The surface that this nanobody covered on guanyl-specific ribonuclease C2, from Aspergillus clavatus, was made mostly of loops. One loop offered a tyrosine and a glutamate side by side, another offered an asparagine flanked by glycines, and the strands contributed an arginine and a second glutamate.

The target sequence was: DCDYTCGSHCYSASAVSDAQSAGYQLYSAGQSVGRSRYPHQYRNYEGFNFPVSGNYYEWPILSSGSTYNGGSPGADRVVFNDNDELAGLITHTGASGNGFVACSGW

The starting nanobody was: QWQLVESGGGLVQAGGSLRLSCTASGFIFRLLFLGWYRQTAGNEREWVAWISTTGNTRYADSVKGRFTISRDNAKNTVYLQMNSLKPEDTAVYYCAALRRSPEDDSEEIYWGQGTPVTVSS

The two are predicted to dock like this:
Amino acid sequence: DCDYTCGSHCYSASAVSDAQSAGYQLYSAGQSVGRSRYPHQYRNYEGFNFPVSGNYYEWPILSSGSTYNGGSPGADRVVFNDNDELAGLITHTGASGNGFVACSGW
Amino acid sequence: QWQLVESGGGLVQAGGSLRLSCTASGFIFRLLFLGWYRQTAGNEREWVAWISTTGNTRYADSVKGRFTISRDNAKNTVYLQMNSLKPEDTAVYYCAALRRSPEDDSEEIYWGQGTPVTVSS
Repeated sequence: DCDYTCGSHCYSASAVSDAQSAGYQLYSAGQSVGRSRYPHQYRNYEGFNFPVSGNYYEWPILSSGSTYNGGSPGADRVVFNDNDELAGLITHTGASGNGFVACSGW
Repeated sequence: QWQLVESGGGLVQAGGSLRLSCTASGFIFRLLFLGWYRQTAGNEREWVAWISTTGNTRYADSVKGRFTISRDNAKNTVYLQMNSLKPEDTAVYYCAALRRSPEDDSEEIYWGQGTPVTVSS
């Protein structure tokens, strides 16, 4: 059973929680990794109805189960807010252009 | 070099309609997120409407049901159809375009010079 699904990628709630925690630790320390400096602000121009408010930040979640530490971010993102609340999961998989679509489960 | 050029603004009586256009050049238009903002003197720009790359639309509560945003990718143009205009809609209207990098999700927002709209009572 998948708690979240992004395209064909299955994530458990614990995998999402682990990814969120890693991203928030860097955010709270004012730090980032990778060429694109994750985590970084996600402005929600796609207009997702996130269940939490605030400023949003995107952080890669890897289908391999490894914690993102630079390199290719893959297609999938955990989105969290200023208060370490999960907003949702989004993915480039299935989106047109450089956009995002919502993953299922949130 | 990019350009965003608004047109269609002007003076209109309350209850009337206007159609604003914004033509983009120097972009891959189908990859842009597009929107309209407005600004009255002494105030910050206020979001009005937004259209995603896939055509999903969102509107500020103050304009829902009266304004319609649309895009024509073949003409590199985004439109704002404004119906049932009120004096409170008087503002300079700005086209906005957001480009997202395919490599790293970085985002840049670009602004037009604005087109004034005056709605007389």

All structures and effects on binding were computed from a model's view of the interface, and none was measured. Numbering is sequential along each chain and follows no antibody scheme.

At the start, the binder's Phe33, Trp50 and Leu98 gathered around target Tyr45. From CDR3, Arg100 formed a salt bridge with target Glu46, Asp105 with target Arg77, and Glu107 with target Arg43. Each design was built on the best one so far, the baseline, and compared with it.

The first design, Leu98→Val, ranked better and became the baseline. Both side chains at this CDR3 position rested against target Tyr45. Elsewhere, binder Asp105 gained contact with target Phe100, while binder Trp50 lost its hydrogen bond to the Tyr45 backbone. The shorter valine may have fitted more easily beside the ring, though the contacts gave no clear reason.

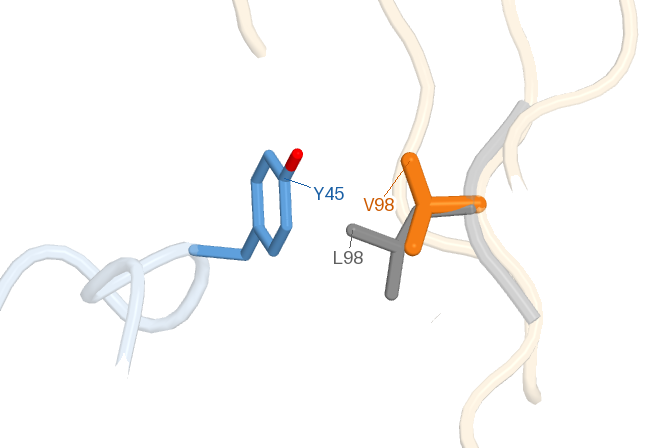
Leu98→Val beside target Tyr45, with the old side chain in gray, the new one in orange and the target in blue. Throughout, dashed lines are the polar contacts of just the one model drawn; the text counts only contacts that most of the models share.

Phe33→Trp, in CDR1, was predicted to diminish binding. Tryptophan kept the phenylalanine's contacts with target Tyr45 and Glu46 and also reached Gly99, and binder Trp50 recovered its hydrogen bond. Binder Leu31, however, came away from target Gly97, so the larger ring may have made room for itself at a neighbor's expense.

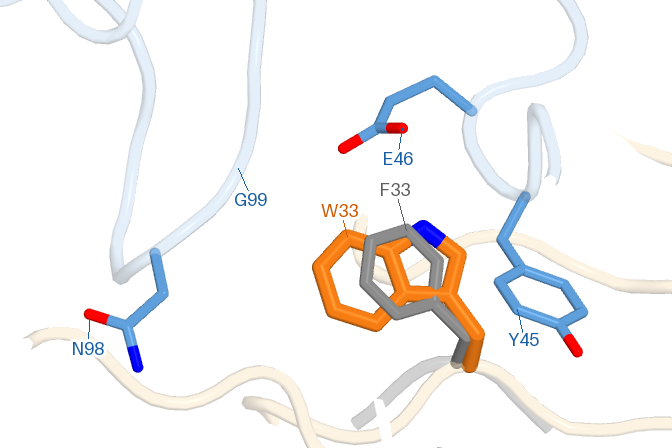
Phe33→Trp with target Tyr45, Glu46, Asn98 and Gly99.

With Ser101→Thr + Asp104→Tyr + Glu107→Trp, the modelled interaction got far weaker. In the baseline, Ser101 had grazed target Asn98, Asp104 had met target Ser36 and made a backbone hydrogen bond to His40, and Glu107 had lain against target Tyr45. The new binder could not be placed reliably. Trading CDR3 acids for bulky aromatics was a plausible cause, but no mutation was isolated.

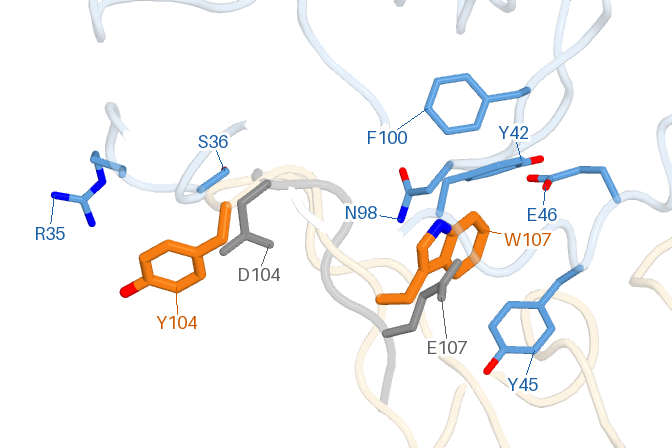
Glu107→Trp and Asp104→Tyr among target residues including Ser36, Tyr42 and Tyr45.

Glu107→Asp ranked worse. The shorter acid still touched target Tyr45, but contacts shifted along CDR3, where Asp104 and Asp105 gained some and Arg100 lost its hydrogen bond to the backbone of target Asn98. Binder Leu31 also left target Gly97. Since the charge was unchanged, side-chain length seemed to matter here.

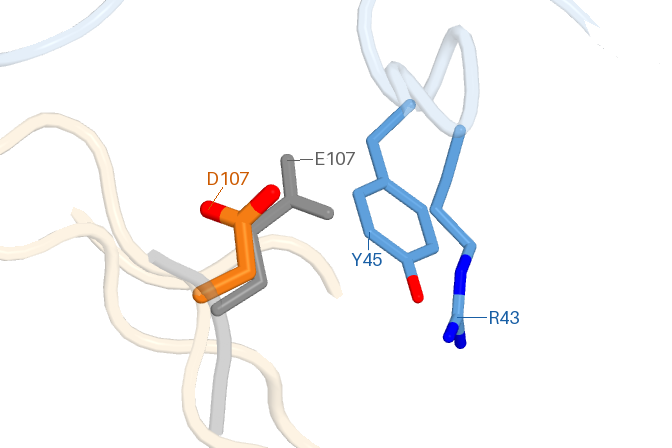
Glu107→Asp near target Arg43 and Tyr45.

Predicted affinity decreased sharply with Phe33→Tyr + Asp104→His + Asp105→Leu, and no trustworthy pose emerged. Binder Asp105 had hydrogen-bonded to target Tyr38 and His92 and paired with Arg77, none of which leucine can do. That made it a likely contributor, although the changes facing target Tyr45 and Ser36 could have shared the blame.

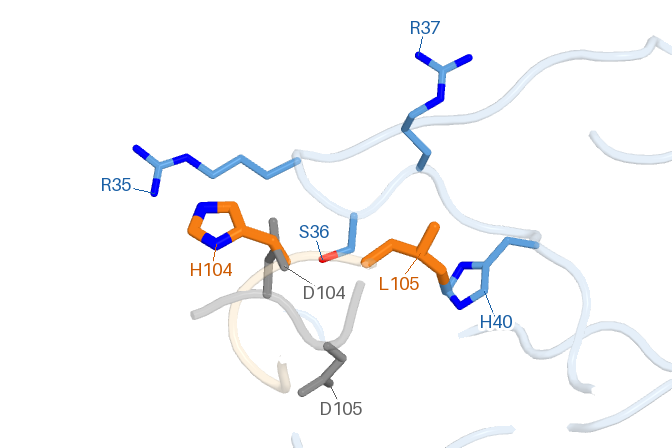
Asp105→Leu and Asp104→His near target Arg35, Ser36, Arg37 and His40, with the old binder laid onto the new pose.

Asn56→Arg + Ser101→Asn + Pro102→Gly was predicted to boost binding, and all three mutations were carried forward. In CDR2, Asn56 had only brushed target Glu46, whereas the longer arginine hydrogen-bonded to its backbone and lay against Gly47. In CDR3, position 101 stayed at the fringe of target Asn98, and glycine gave up most of the proline's contact with it. The arginine's reach offered the most visible explanation, but it was not tested alone.

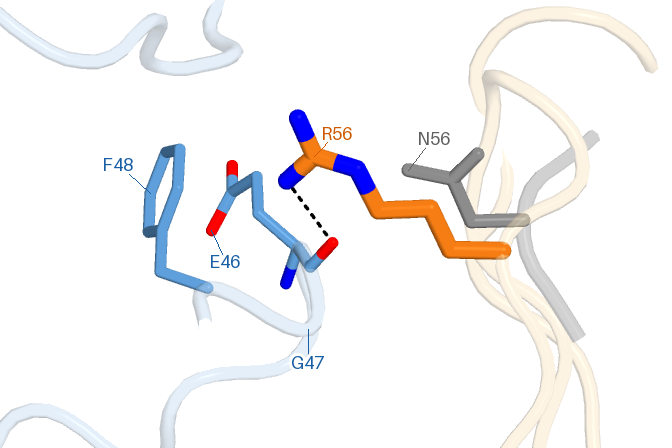
Asn56→Arg alongside target Glu46, Gly47 and Phe48.

The design carrying Ser52→Asn + Arg56→Leu + Arg100→Val was expected to be a much weaker binder. Its placement was uncertain, leaving only the old contacts as a guide. All three binder residues had engaged target Glu46: Ser52 by packing, Arg56 through a hydrogen bond and Arg100 through a salt bridge. Hydrophobic replacements for the arginines probably left that acid short of partners.

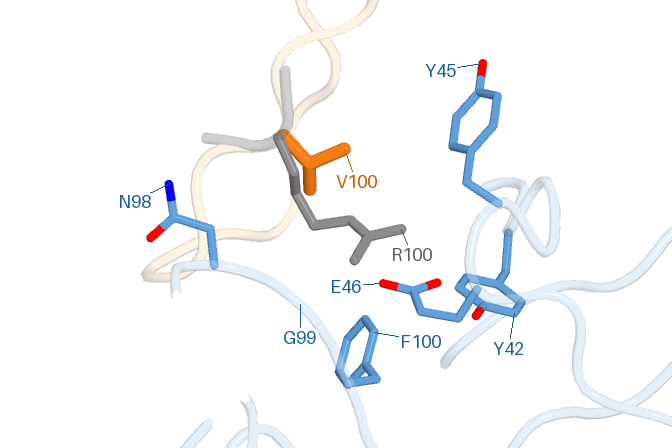
Arg100→Val amid target residues including Glu46, Asn98 and Phe100.

Phe33→Gly + Arg58→Asn + Arg99→Gln ranked far worse and gave no dependable complex. Glycine removed the ring that had covered target Tyr45 and Glu46, and asparagine shortened a side chain that had hydrogen-bonded to the backbone of target Gly47 and Phe48. Binder Arg99 had no lasting target contact, though an indirect role remained possible.

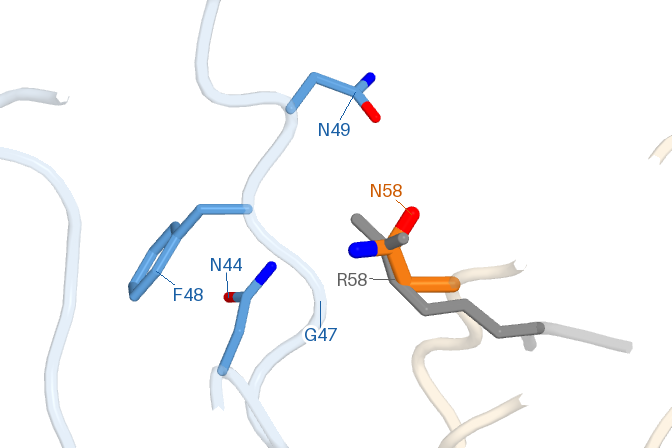
Arg58→Asn with target Asn44, Gly47, Phe48 and Asn49.

For Trp50→Met + Arg100→Ser + Glu107→Arg, predicted affinity fell steeply. Binder Trp50 and Glu107 had both leaned on target Tyr45, while Arg100 had spanned target Glu46 and Asn98. The mutations removed an aromatic surface, cut that span short and reversed a charge. Any of these could have hurt, and the model settled on no convincing arrangement.

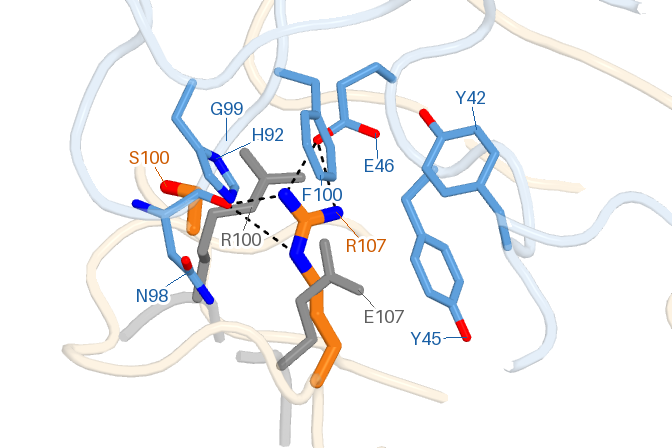
Arg100→Ser and Glu107→Arg near target Tyr45, Glu46 and Asn98, with the old binder superimposed on the new pose.

Arg58→Asn + Val98→Ile + Asn101→Ser made the modelled interaction much weaker. Asn58 hardly reached target Gly47 and lacked the arginine's hydrogen bonds to the target backbone. Ile98 still met target Tyr45, and Ser101 still skimmed target Asn98. Binder Leu31 and Ser52 lost their packing, despite small gains at Asp104 and Asp105. A looser CDR2, extra bulk beside Tyr45, or both could have been responsible.

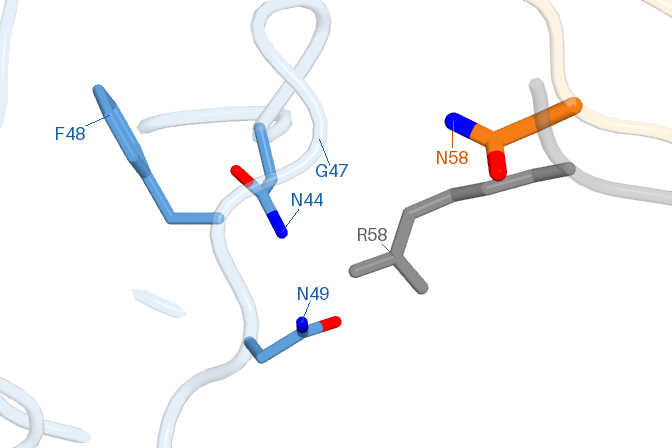
Arg58→Asn facing target Asn44, Gly47, Phe48 and Asn49.

Arg56→Asn + Arg58→Thr + Arg100→Ser was predicted to diminish binding greatly. These binder arginines had held the target stretch from Glu46 to Phe48, and without them the binder found no assured position. Short polar side chains can still form hydrogen bonds, so what they lacked was presumably reach, positive charge or both.

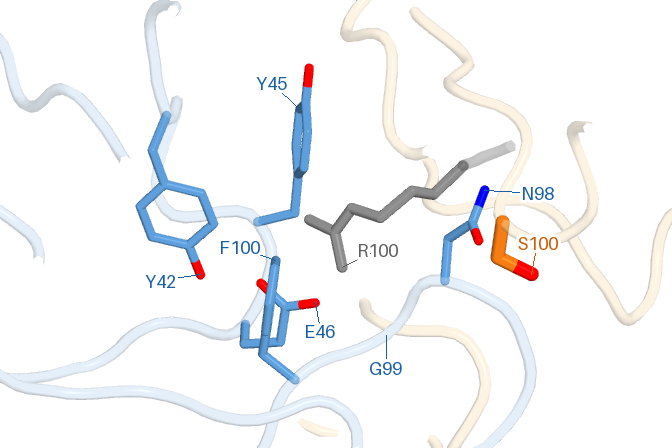
Arg100→Ser with target residues including Tyr45, Glu46, Asn98 and Phe100.

After Asn101→Asp, predicted affinity decreased. Either residue made only glancing contact with target Asn98. Binder Glu103 picked up a salt bridge to target Arg35, but Leu31 and Ser52 parted from target Gly97 and Glu46, respectively. Another negative charge in an already acidic CDR3 may have shifted the loop, though nothing at the site itself explained the result.

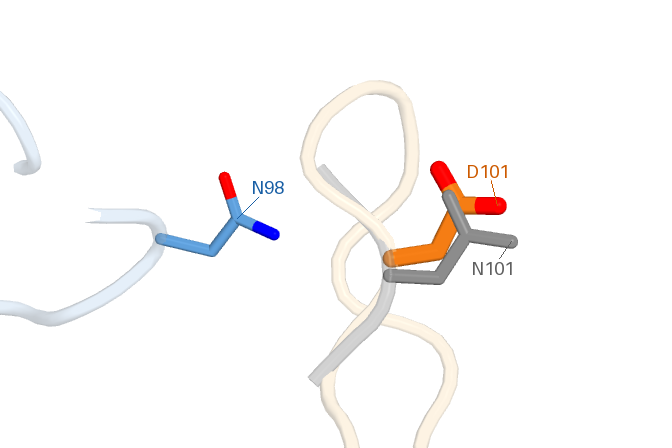
Asn101→Asp next to target Asn98.

Combining Arg56→Lys + Gly102→Asn + Glu107→Leu gave a design that ranked far worse. Lysine kept the charge but not the guanidinium group that had served the backbone of target Glu46. Asparagine reduced the loop's freedom near target Asn98, and leucine replaced the acid beside target Tyr45. The pose was too uncertain to suggest which mattered most.

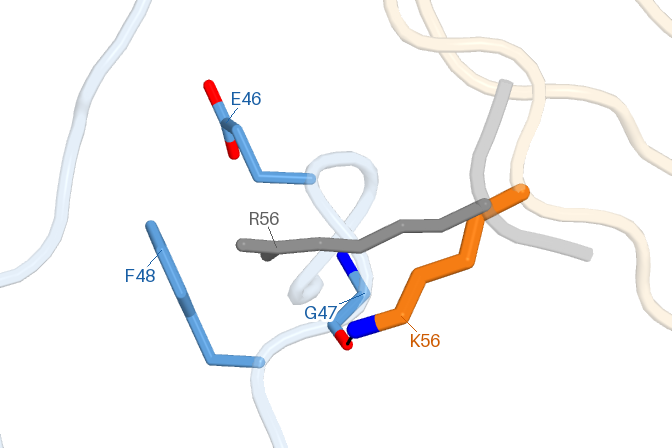
Arg56→Lys by target Glu46, Gly47 and Phe48.

Val98→Leu, which restored the starting residue, was expected to make a far weaker binder. Leucine still touched target Tyr45, yet binder Leu31 lost target Gly97, and both Ser52 and Arg56 lost interactions with target Glu46. Valine had now been preferred in both directions, suggesting that the longer side chain disturbed how the other loops seated.

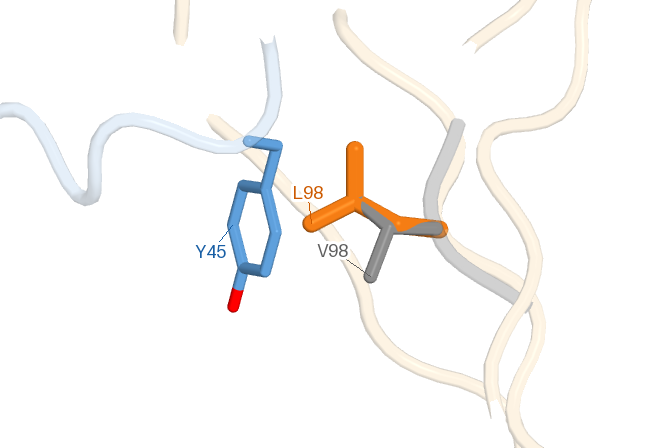
Val98→Leu against target Tyr45.

Ser106→Gly left predicted affinity about the same, and the baseline kept its serine. Neither residue had a persistent contact with the target, which may explain the tolerance. Binder Leu31 and Glu103 gained contacts and Asp105 lost its contact with target Phe100, with no evident net effect.

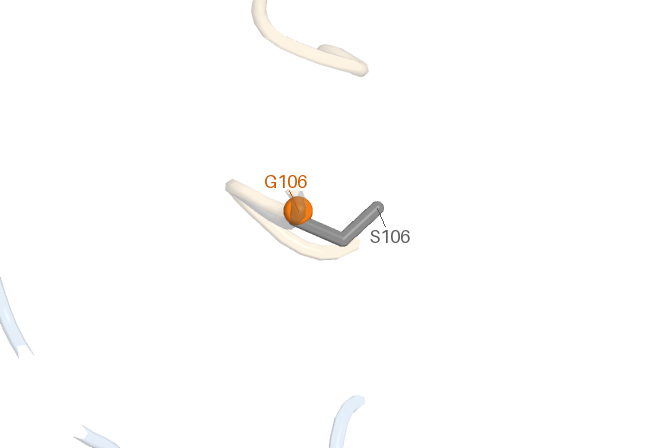
Ser106→Gly, with no target residue close enough to be drawn.

Thr53→Asn ranked slightly better and joined the baseline. Threonine at this CDR2 position had made no consistent target contact, while asparagine just reached target Ser96. A polar amide could suit that edge of the site, but so faint a touch supported only a tentative explanation.

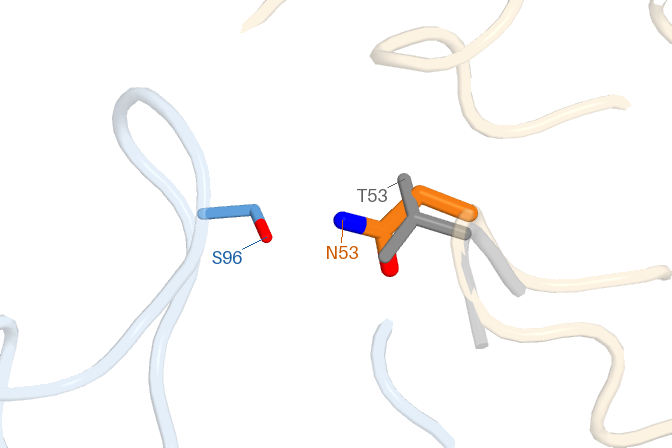
Thr53→Asn near target Ser96.

The modelled interaction weakened greatly with Ser52→Arg + Arg100→Met + Asp105→Asn, and the complex could not be predicted with confidence. Methionine and asparagine roughly preserved size but removed the charges that had paired with target Glu46 and Arg77. This hinted that shape alone was insufficient, although the large arginine at binder position 52 might also have crowded Glu46.

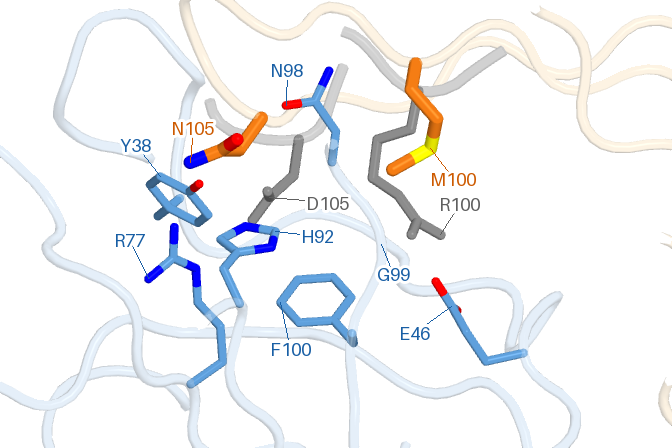
Asp105→Asn and Arg100→Met among target residues including Tyr38, Glu46, Arg77 and His92.

Glu103→Tyr ranked about level with the baseline and was not kept. The glutamate's backbone had hydrogen-bonded to target Tyr38, whereas tyrosine only grazed target Arg35, Ser36 and Pro73. Binder Arg56 and Asp104 gained hydrogen bonds as Leu31 and Arg58 lost contacts. The ring apparently found no snug place, and the other shifts may have cancelled out.

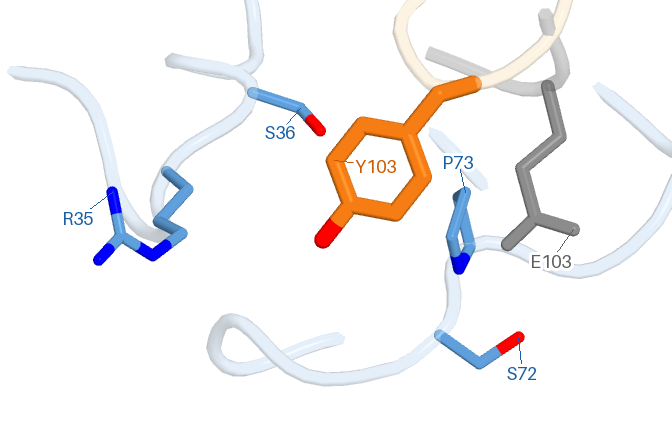
Glu103→Tyr with target Arg35, Ser36, Ser72 and Pro73.

On its own, Arg58→Asn was predicted to diminish binding. In this baseline the arginine had hydrogen-bonded to the backbone of target Asn44, and asparagine held no steady contact. Binder Arg56 also exchanged its earlier contacts for a hydrogen bond to the backbone of target Gly47. The drop was smaller than in either combination containing Arg58→Asn, suggesting that the accompanying mutations had added costs of their own.

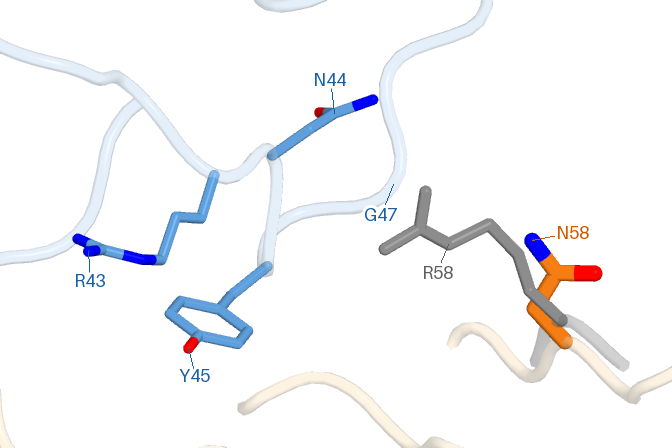
Arg58→Asn beside target Arg43, Asn44, Tyr45 and Gly47.

The best design overall therefore carried Thr53→Asn + Asn56→Arg + Leu98→Val + Ser101→Asn + Pro102→Gly. It ranked far better than the start, and its interface was predicted with moderate confidence.

Its sequence was: QWQLVESGGGLVQAGGSLRLSCTASGFIFRLLFLGWYRQTAGNEREWVAWISNTGRTRYADSVKGRFTISRDNAKNTVYLQMNSLKPEDTAVYYCAAVRRNGEDDSEEIYWGQGTPVTVSS

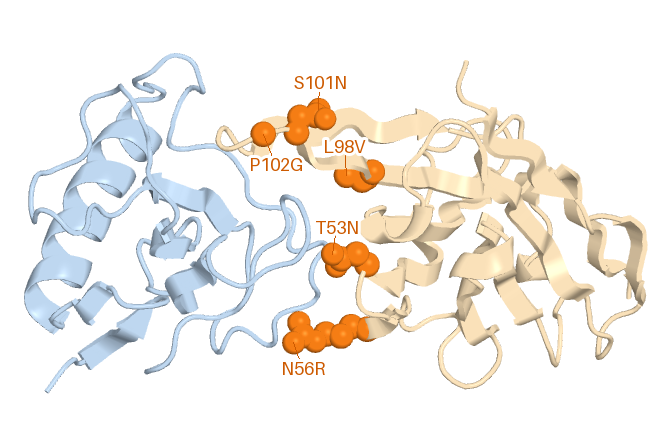
The whole final complex, with the target in pale blue, the binder in pale orange and the side chains that differ from the start as orange spheres.

What the predictions favored on this target was, first, a closely fitted surround for target Tyr45, made of binder Phe33, Trp50, Val98 and Glu107. Single mutations showed a preference for phenylalanine over tryptophan at 33, valine over leucine at 98, and glutamate over aspartate at 107.

They also favored long, positive hydrogen-bond donors along the same target loop, with binder Arg56 and Arg58 reaching its backbone and Arg100 linking target Glu46 to Asn98. A small acid at binder position 105 suited target Tyr38, His92 and Arg77. Of these, only Arg58 was tested alone, so the case for the others rested on contacts and combined mutations.

Binder positions 103 and 106 tolerated the changes tried, and asparagine at 53 gave a slight predicted advantage. The changes to avoid, by these predictions, were extra bulk beside target Tyr45, an acid at binder position 101, and combinations that stripped away the interface arginines or the charge of Asp105.